Designing a Nanobody Against the Gualtarvirus Modifier of Suppressor tRNAs

The target is the modifier of suppressor tRNAs from Gualtarvirus, or possibly one domain of it.

Target sequence: MLKENEKYIINGEEYTFTVDVDTSGMFSNPVALFSNGDKIIKVVYSRLSREYYFSEPIDFNIEYSSYGWRHAN

Starting nanobody, numbered sequentially rather than by an antibody scheme: QVQLVESGGGSVQAGGSLRLSCAASGQTSSILVLGWFRQAPGKEREGVAALIRSSGRTYYADSVKGRFTVSLDNAKNTVYLQMNSLKPEDTALYYCAAIVLLGQDSSPGDGWDYWGQGTQVTVSA

The two are predicted to dock like this:
């Protein structure tokens, strides 16, 4: 599981992970944020479509599970 | 930045119909999902319908399936909610909302970044 305020390497740069409030229901969409002070990368999991949307392409395999956001692989 | 403005609310008798509109302006190319929510007095806000902009796919709360239809006019950046066979329990303040991919615009909670001010729908028995 990804841990809030821990650091991860994405596209060759270090980012701090932030997670939104725990959410449920089909109209709630989990959001993961990664910040390096200059830029924010946003990942949205749509519970409606079961698809992931990214603010930019990333080399970090991420997924949302019932236990939170995780690095897949 | 995205601005959302709802219109089309009003009073109607049970069994009637209304069509709500939500005009989007600003950086509308960043919008991924457009949705309708409602909140009755003393109740929690609940999702009603949503449309995925890229695919045109639509989703509905069980309580409105078969009665409500969400649609999008891309040329006008306007999403609609057609509400048929209205019931008194549909009485609520109806909000338009949008999910966008602008990282700095992220909001807490359920992932919906921008909200309209709402339009009132009142259904009398």
């Amino acid at each position: 599981m990804l841990k809030e305020n821990e650091k991860y390497i994405i596209n060759g740069e270090e980012y701090t992970f932030t997670v939104d409030v725990d959410t449920s229901g089909m109209f709630s969409n989990p959001v993961a944020l990664f910040s390096n002070g200059d830029k924010i990368i946003k990942v949205v999991y749509s519970r409606l479509s079961r698809e992931y949307y990214f603010s930019e392409p990333i080399d970090f395999n991420i997924e949302y599970s019932s236990y939170g956001w995780r690095h897949a692989n | 930045q995205v601005q959302l403005v709802e219109s089309g609310g009003g009073s109607v008798q049970a069994g009637g119909s209304l069509r709500l509109s939500c005009a989007a302006s600003g950086q509308t190319s960043s919008i991924l999902v457009l949705g309708w929510f409602r909140q009755a007095p003393g109740k929690e806000r609940e999702g009603v319908a949503a449309l995925i902009r890229s695919s045109g796919r639509t989703y509905y709360a069980d309580s409105v399936k078969g009665r409500f239809t969400v649609s999008l006019d891309n040329a006008k950046n306007t999403v609609y909610l057609q509400m048929n066979s209205l019931k008194p329990e549909d009485t609520a303040l109806y909000y338009c909302a949008a999910i966008v991919l602008l990282g700095q615009d992220s909001s807490p909670g359920d992932g919906w970044d921008y909200w309209g001010q709402g339009t009132q729908v009142t259904v009398s028995a």

All structures and outcomes described here come from computation, and none has been measured by experiment.

Trial 1. Predicted consequence of swapping L32I and D105S into the starting binder: strengthened binding. In CDR1, Ile32 rests against target Tyr53, as the leucine did. In CDR3, Asp105 had no lasting contact, whereas Ser105 grazes target Asp20, Leu33 and Ile40. Binder Ile52 also gains contact with target Ser49, while binder Ile99 leaves target Val44. Removing a negative charge near the target's Asp20 may help, but the swaps arrive together and neither can take the credit. This design becomes the current lead.

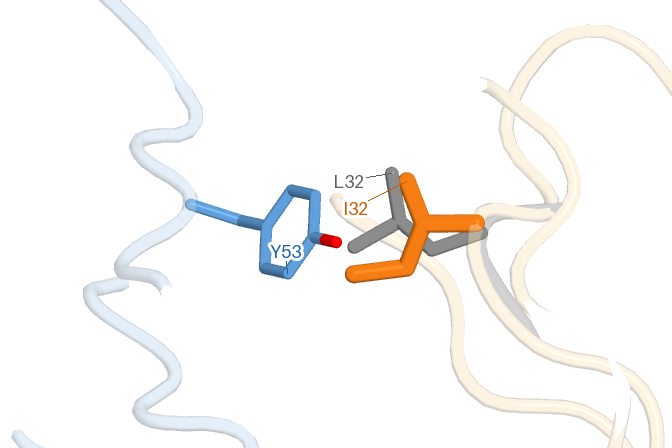
L32I beside target Tyr53, with the old side chain in gray, the new one in orange and the target's residues in blue. In every panel, a dashed line is a polar contact in that particular model; the discussion ignores those that don't recur across predictions.

Trial 2. Following G111A, the binder is predicted to bind more weakly. Gly111 in CDR3 lies lightly against target Val21, Asn29 and Val31. Alanine presses on Asn29, and binder Ile32, Ile99 and Leu101 gain packing. However, neighbouring Asp110 loses its contact with target Ser28 and its backbone hydrogen bond with Asn29, and binder Ser107 loses a hydrogen bond to target Asp20. Even a methyl group seems enough to push the loop out of register. Glycine stays.

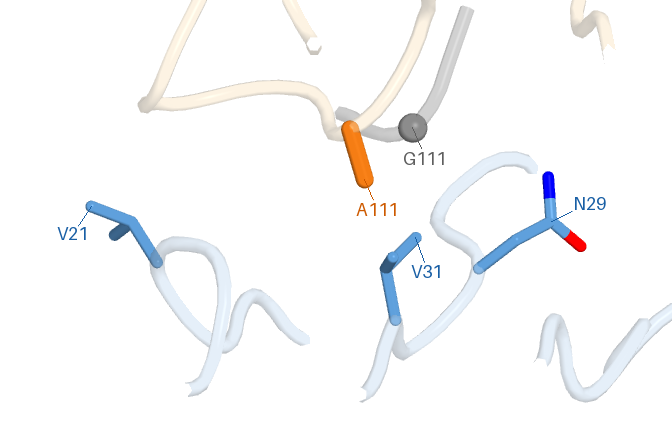
G111A with target Val21, Asn29 and Val31.

Trial 3. After G111I, the predicted affinity for the target is much lower. No reliable complex emerges, so there are no new contacts to inspect. A bulky, β-branched side chain probably cannot fit where the binder's glycine approaches target Asn29, and it also restricts the backbone. The current lead is unchanged.

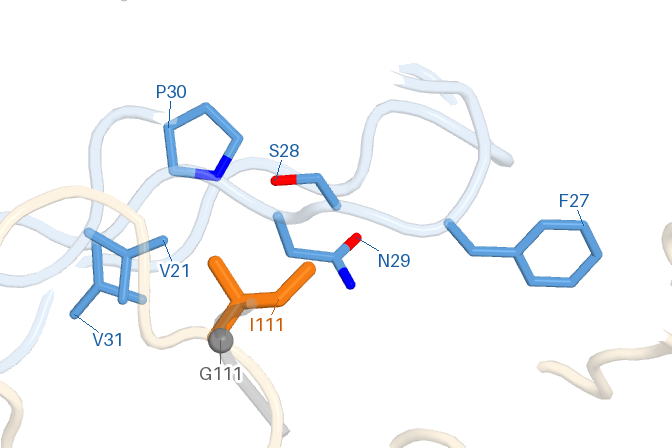
G111I overlaid on the earlier pose, with target Val21, Phe27, Asn29 and Val31.

Trial 4. Predicted consequence of G103L with S105F: weakened binding. Both swaps lie in CDR3. Gly103 had no regular partner, and Leu103 only brushes target Ile40. Phe105 skims target Leu33 and Ile40, as the serine did, but no longer reaches Asp20. The added hydrophobic bulk thus finds little to bury itself against, although the contacts do not show which swap is responsible. Neither is kept.

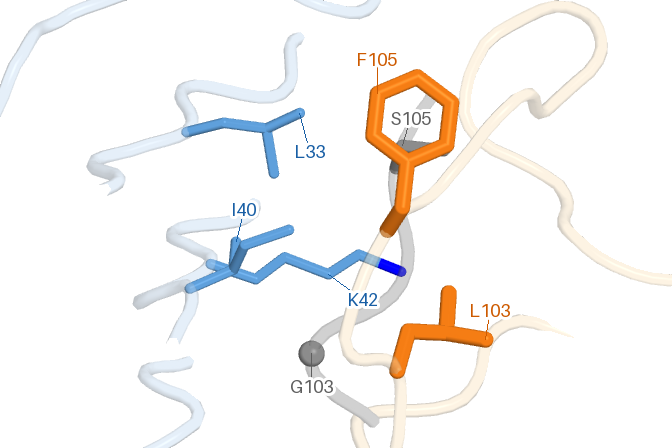
G103L and S105F with target Leu33, Ile40 and Lys42.

Trial 5. Following L101A, the binder is expected to hold the target more weakly. Leu101 in CDR3 lies against the target's aromatic Tyr53 and Phe54. Alanine is too short to keep a steady contact, and binder Ile52 also comes away from target Ser49. The loss suggests that covering this aromatic patch matters, and leucine is retained.

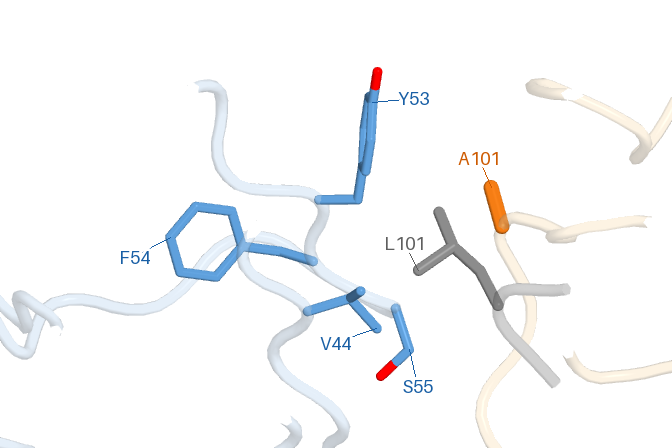
L101A with target Val44, Tyr53, Phe54 and Ser55.

Trial 6. After Y59N, the modelled affinity is lower. Tyr59 in CDR2 covers target Leu48 and Ser49. Asparagine keeps Leu48 and reaches target Met26 but gives up Ser49, while binder Ile32 and Ile52 pick up target Val44 and Leu48, respectively. These extra contacts do not compensate, perhaps because a small polar amide covers a leucine less well than a broad ring does. Tyrosine remains.

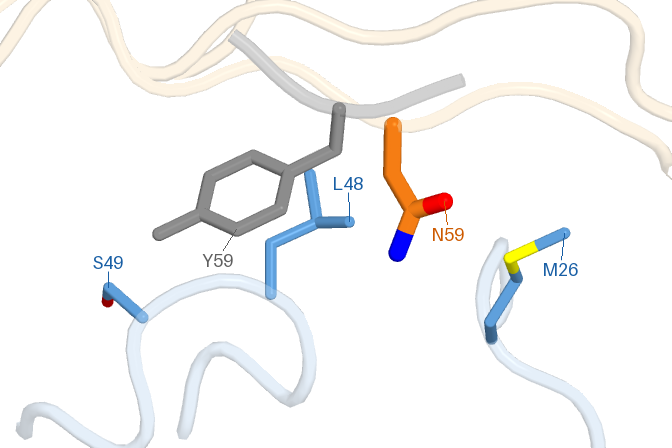
Y59N with target Met26, Leu48 and Ser49.

Trial 7. Predicted consequence of I32L with D113N: greatly weakened binding. The variant cannot be placed on the target with confidence. In the current lead, Ile32 meets target Tyr53, and Asp113 in CDR3 forms a salt bridge with target Lys42. Asparagine has nearly the same shape as aspartate but no charge. Since Leu32 was compatible with the starting complex, the missing charge is the likelier cause, though this pair does not isolate it. Both swaps are dropped.

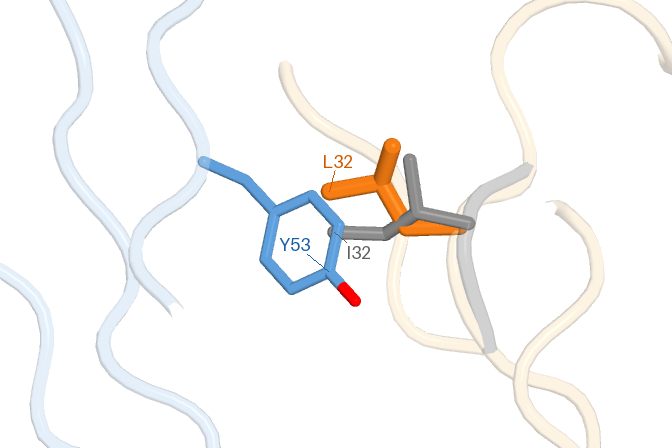
I32L overlaid on the earlier pose, with target Tyr53.

Trial 8. Following I52K with Y59M, the binder is predicted to bind far more weakly. These CDR2 positions normally meet the same target loop, Ile52 at Ser49 and Tyr59 at Leu48 and Ser49. With both replaced, the binding geometry becomes uncertain. Lysine brings a charge to a packing position, and methionine trades a rigid ring for a flexible chain. Either could be costly, and the current lead stands.

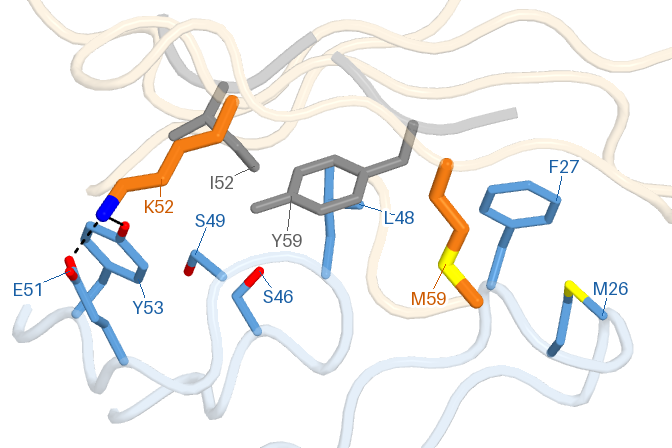
I52K and Y59M with target Met26, Leu48, Ser49 and Glu51.

Trial 9. After I32L with W112A, the computed affinity is far lower, and no dependable arrangement of the two proteins is found. Trp112 in CDR3 donates a hydrogen bond to the backbone of target Phe27. Alanine has neither the indole NH for that bond nor the bulk that may support the loop. This is a plausible cause, but the accompanying change beside target Tyr53 prevents a firm assignment. The pair is discarded.

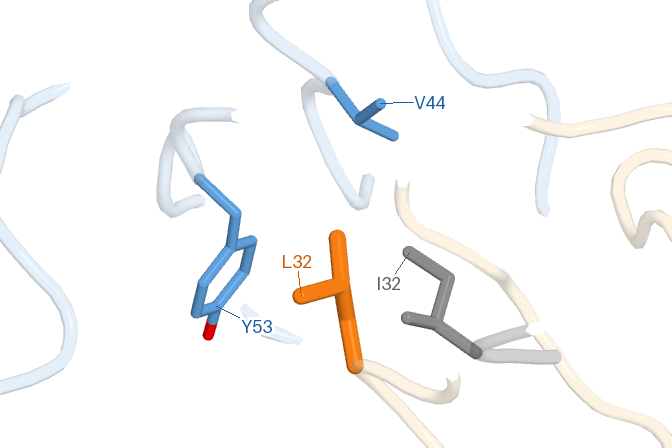
I32L with target Val44 and Tyr53.

Trial 10. Predicted consequence of I32L with Y59E: sharply weakened binding. Here too the complex is poorly defined. Glutamate would put a charge, which is costly to shield from water, where the binder's tyrosine covers target Leu48. That reading agrees with Y59N, but I32L is again present and may share the blame. Neither swap goes forward.

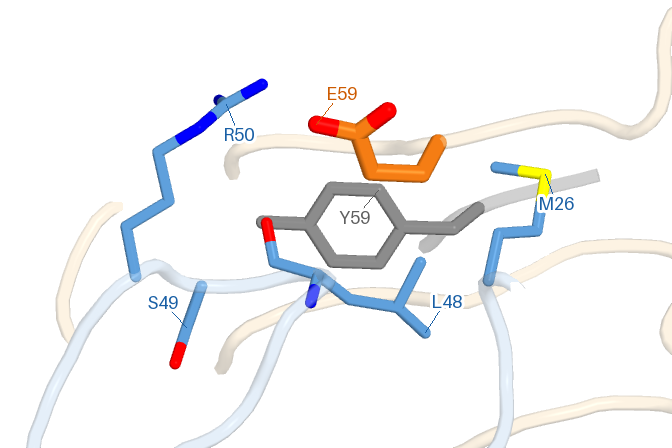
Y59E with target Met26, Leu48, Ser49 and Arg50.

Trial 11. Following G111F, the binder is expected to bind much more weakly, and it settles into no convincing position. A phenyl ring would need room where glycine nestles beside target Val21, Asn29 and Val31. Taken with the alanine and isoleucine results, this implies that the site has little space for any side chain. The current lead keeps Gly111.

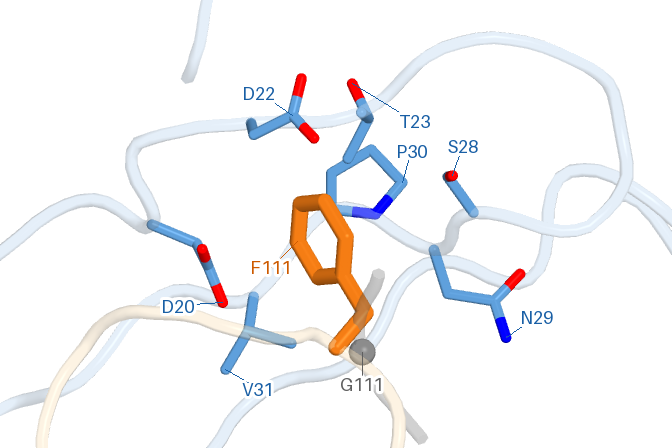
G111F with target Asp20, Thr23, Asn29 and Val31.

Trial 12. After Y59I with I99K, the predicted affinity is much lower. Isoleucine keeps binder position 59 hydrophobic but lacks the flat ring that spans target Leu48 and Ser49. In CDR3, lysine replaces an isoleucine that rests on target Asn29, and its positive charge may be unwelcome at a site that includes the target's Lys42. With no trustworthy structure, the two effects cannot be separated. Both swaps are set aside.

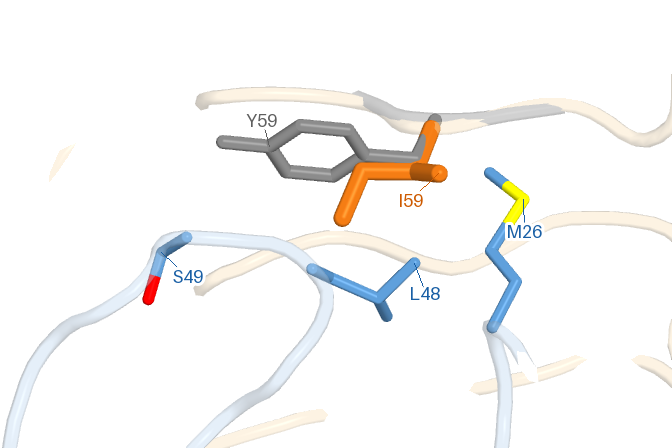
Y59I overlaid on the earlier pose, with target Met26, Leu48 and Ser49.

Trial 13. Predicted consequence of L101F: greatly weakened binding. An aromatic residue might seem a natural partner for target Tyr53 and Phe54, yet the variant yields no credible complex. Alanine appeared too small here, and phenylalanine is probably too large or too rigid. Shape seems to matter as well as hydrophobicity, so Leu101 stays.

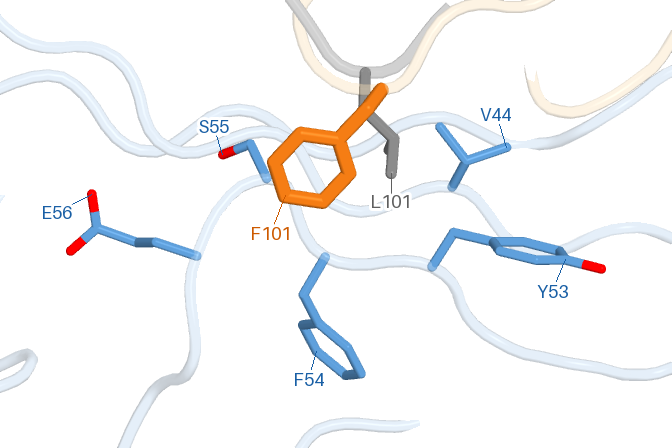
L101F overlaid on the earlier pose, with target Val44, Tyr53, Phe54 and Ser55.

Trial 14. Following A50I, the binder is predicted to bind far more weakly, with no clear way of docking. Ala50 in CDR2 and the binder's framework residue Phe37 both contact target Phe27. The small alanine probably leaves room for that ring, and isoleucine would fill the space the target needs. Alanine is retained.

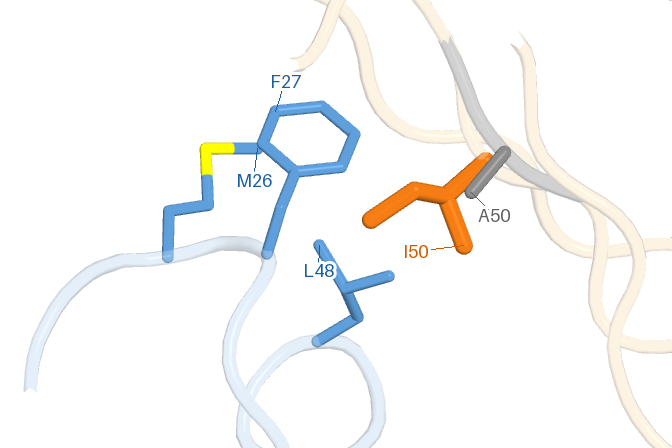
A50I overlaid on the earlier pose, with target Met26, Phe27 and Leu48.

Trial 15. After I99V, the predicted affinity is higher. Ile99 presses on target Asn29, whereas valine, one carbon shorter, sits lightly against both Asn29 and target Val44. Binder Ser107 loses its hydrogen bond to target Asp20, so that bond appears dispensable. The smaller side chain may ease crowding while staying nonpolar, but the contacts alone do not explain the gain. The variant becomes the current lead.

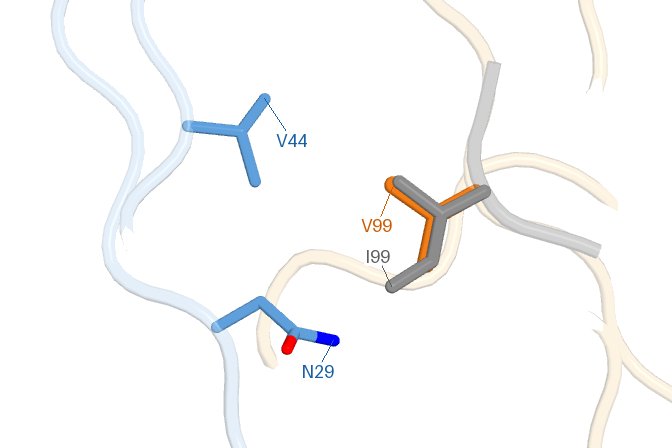
I99V with target Asn29 and Val44.

Trial 16. Predicted consequence of D113T: greatly weakened binding. The salt bridge from binder Asp113 to target Lys42 disappears, the neutral threonine makes only glancing contact with the lysine, and the binder shifts on the target. This swap isolates position 113 and supports the suspicion from trial 7 that its negative charge helps anchor the complex. Aspartate stays.

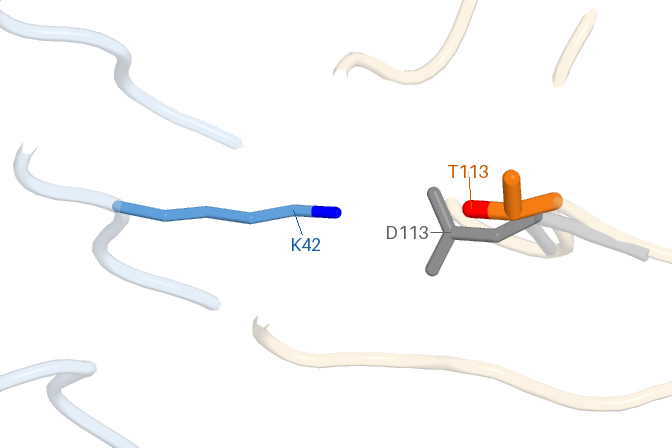
D113T with target Lys42.

Trial 17. Following D110L, the binder is expected to bind about as strongly as before. In the current lead, Asp110 of CDR3 touches target Thr23 and Ser28, hydrogen-bonds to Thr23 and pairs its backbone with that of Asn29. Leucine gives up Thr23 but preserves the Ser28 contact and the backbone bond. Unlike Asp113, this aspartate seems to contribute mainly through its main chain. With no clear gain, the swap is not adopted.

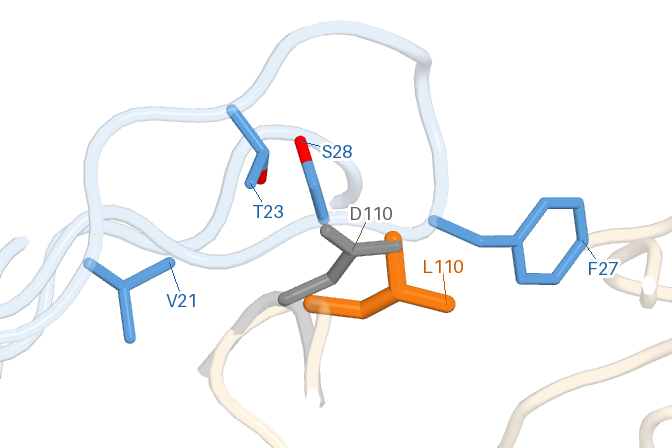
D110L with target Val21, Thr23, Phe27 and Ser28.

Trial 18. After V33I, the computed affinity is higher. The binder's Val33, in CDR1, has no persistent contact with the target. Isoleucine extends just far enough to brush target Asn29 and Ser46. It plausibly fills a small gap while keeping valine's β-branched character. This design is now the current lead.

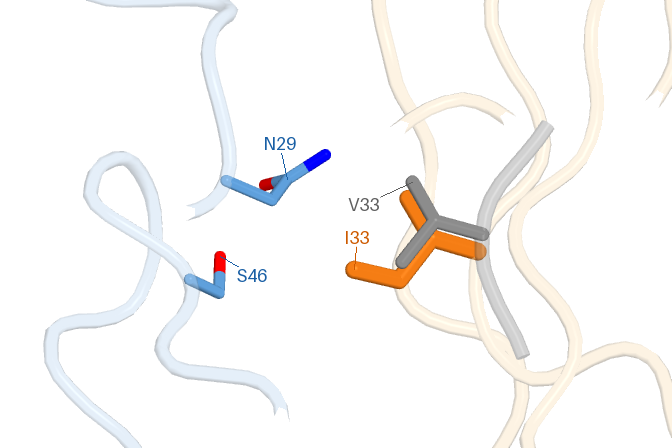
V33I with target Asn29 and Ser46.

Trial 19. Predicted consequence of L101E: greatly weakened binding. Leu101 in the current lead covers target Tyr53, Phe54 and Ser55, but glutamate only grazes Phe54. Binder Val99 loses target Val44, and the backbone of binder Val100 loses its hydrogen bond to target Lys42. Binder Tyr59 exchanges its contact with target Ser49 for a hydrogen bond to the backbone of Leu48. A carboxylate appears ill suited to the aromatic patch and seems to unsettle its neighbours too. The swap is rejected.

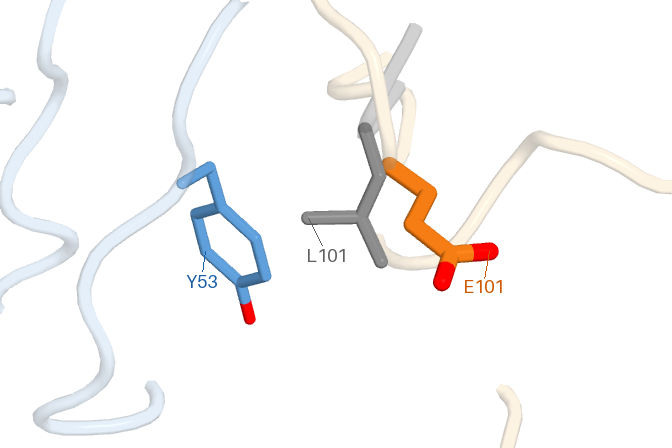
L101E with target Tyr53, the earlier binder overlaid on the new pose.

The best design overall is that of trial 18, which carries L32I, V33I, I99V and D105S. Its interface is modelled with confidence, and it is predicted to bind far more strongly than the starting nanobody.

Final sequence: QVQLVESGGGSVQAGGSLRLSCAASGQTSSIIILGWFRQAPGKEREGVAALIRSSGRTYYADSVKGRFTVSLDNAKNTVYLQMNSLKPEDTALYYCAAVVLLGQSSSPGDGWDYWGQGTQVTVSA

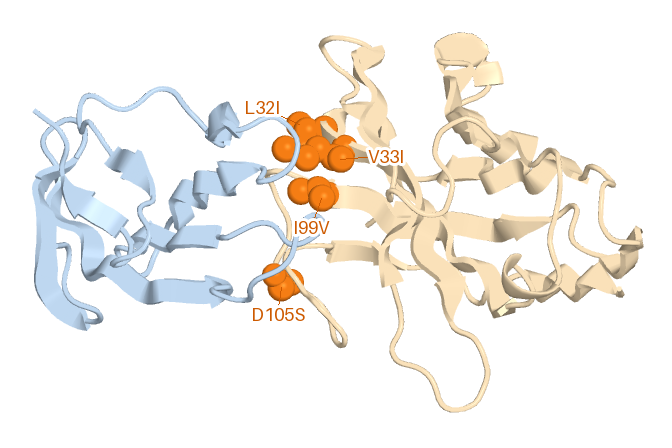
The whole final complex, with the target in pale blue, the binder in pale orange and the side chains that differ from the start as orange spheres.

For this target, the predictions favor a closely fitted CDR3. Binder position 113 calls for a negative charge to meet target Lys42, which also bonds to the backbone of binder Val100. Position 101 is best served by leucine, a medium-sized aliphatic residue, against target Tyr53, Phe54 and Ser55. Binder residues 110 to 112 follow the target loop from Phe27 to Asn29. Here Gly111 allows close approach, Trp112 supplies a hydrogen bond, and position 110 accepts either aspartate or leucine.

Around this core, the predictions favor a small Ala50 beside Phe37 to receive target Phe27, and Tyr59 with Ile52 to cover target Leu48 and Ser49. Modest adjustments among branched nonpolar residues fare best, namely valine at binder position 99 and isoleucine at 33, while Ile32 and Ser105 are supported only as a pair. The changes to avoid are added bulk at 50 or 111, loss of the charge at 113, replacement of the ring at 59, and a tiny, aromatic or acidic side chain at 101.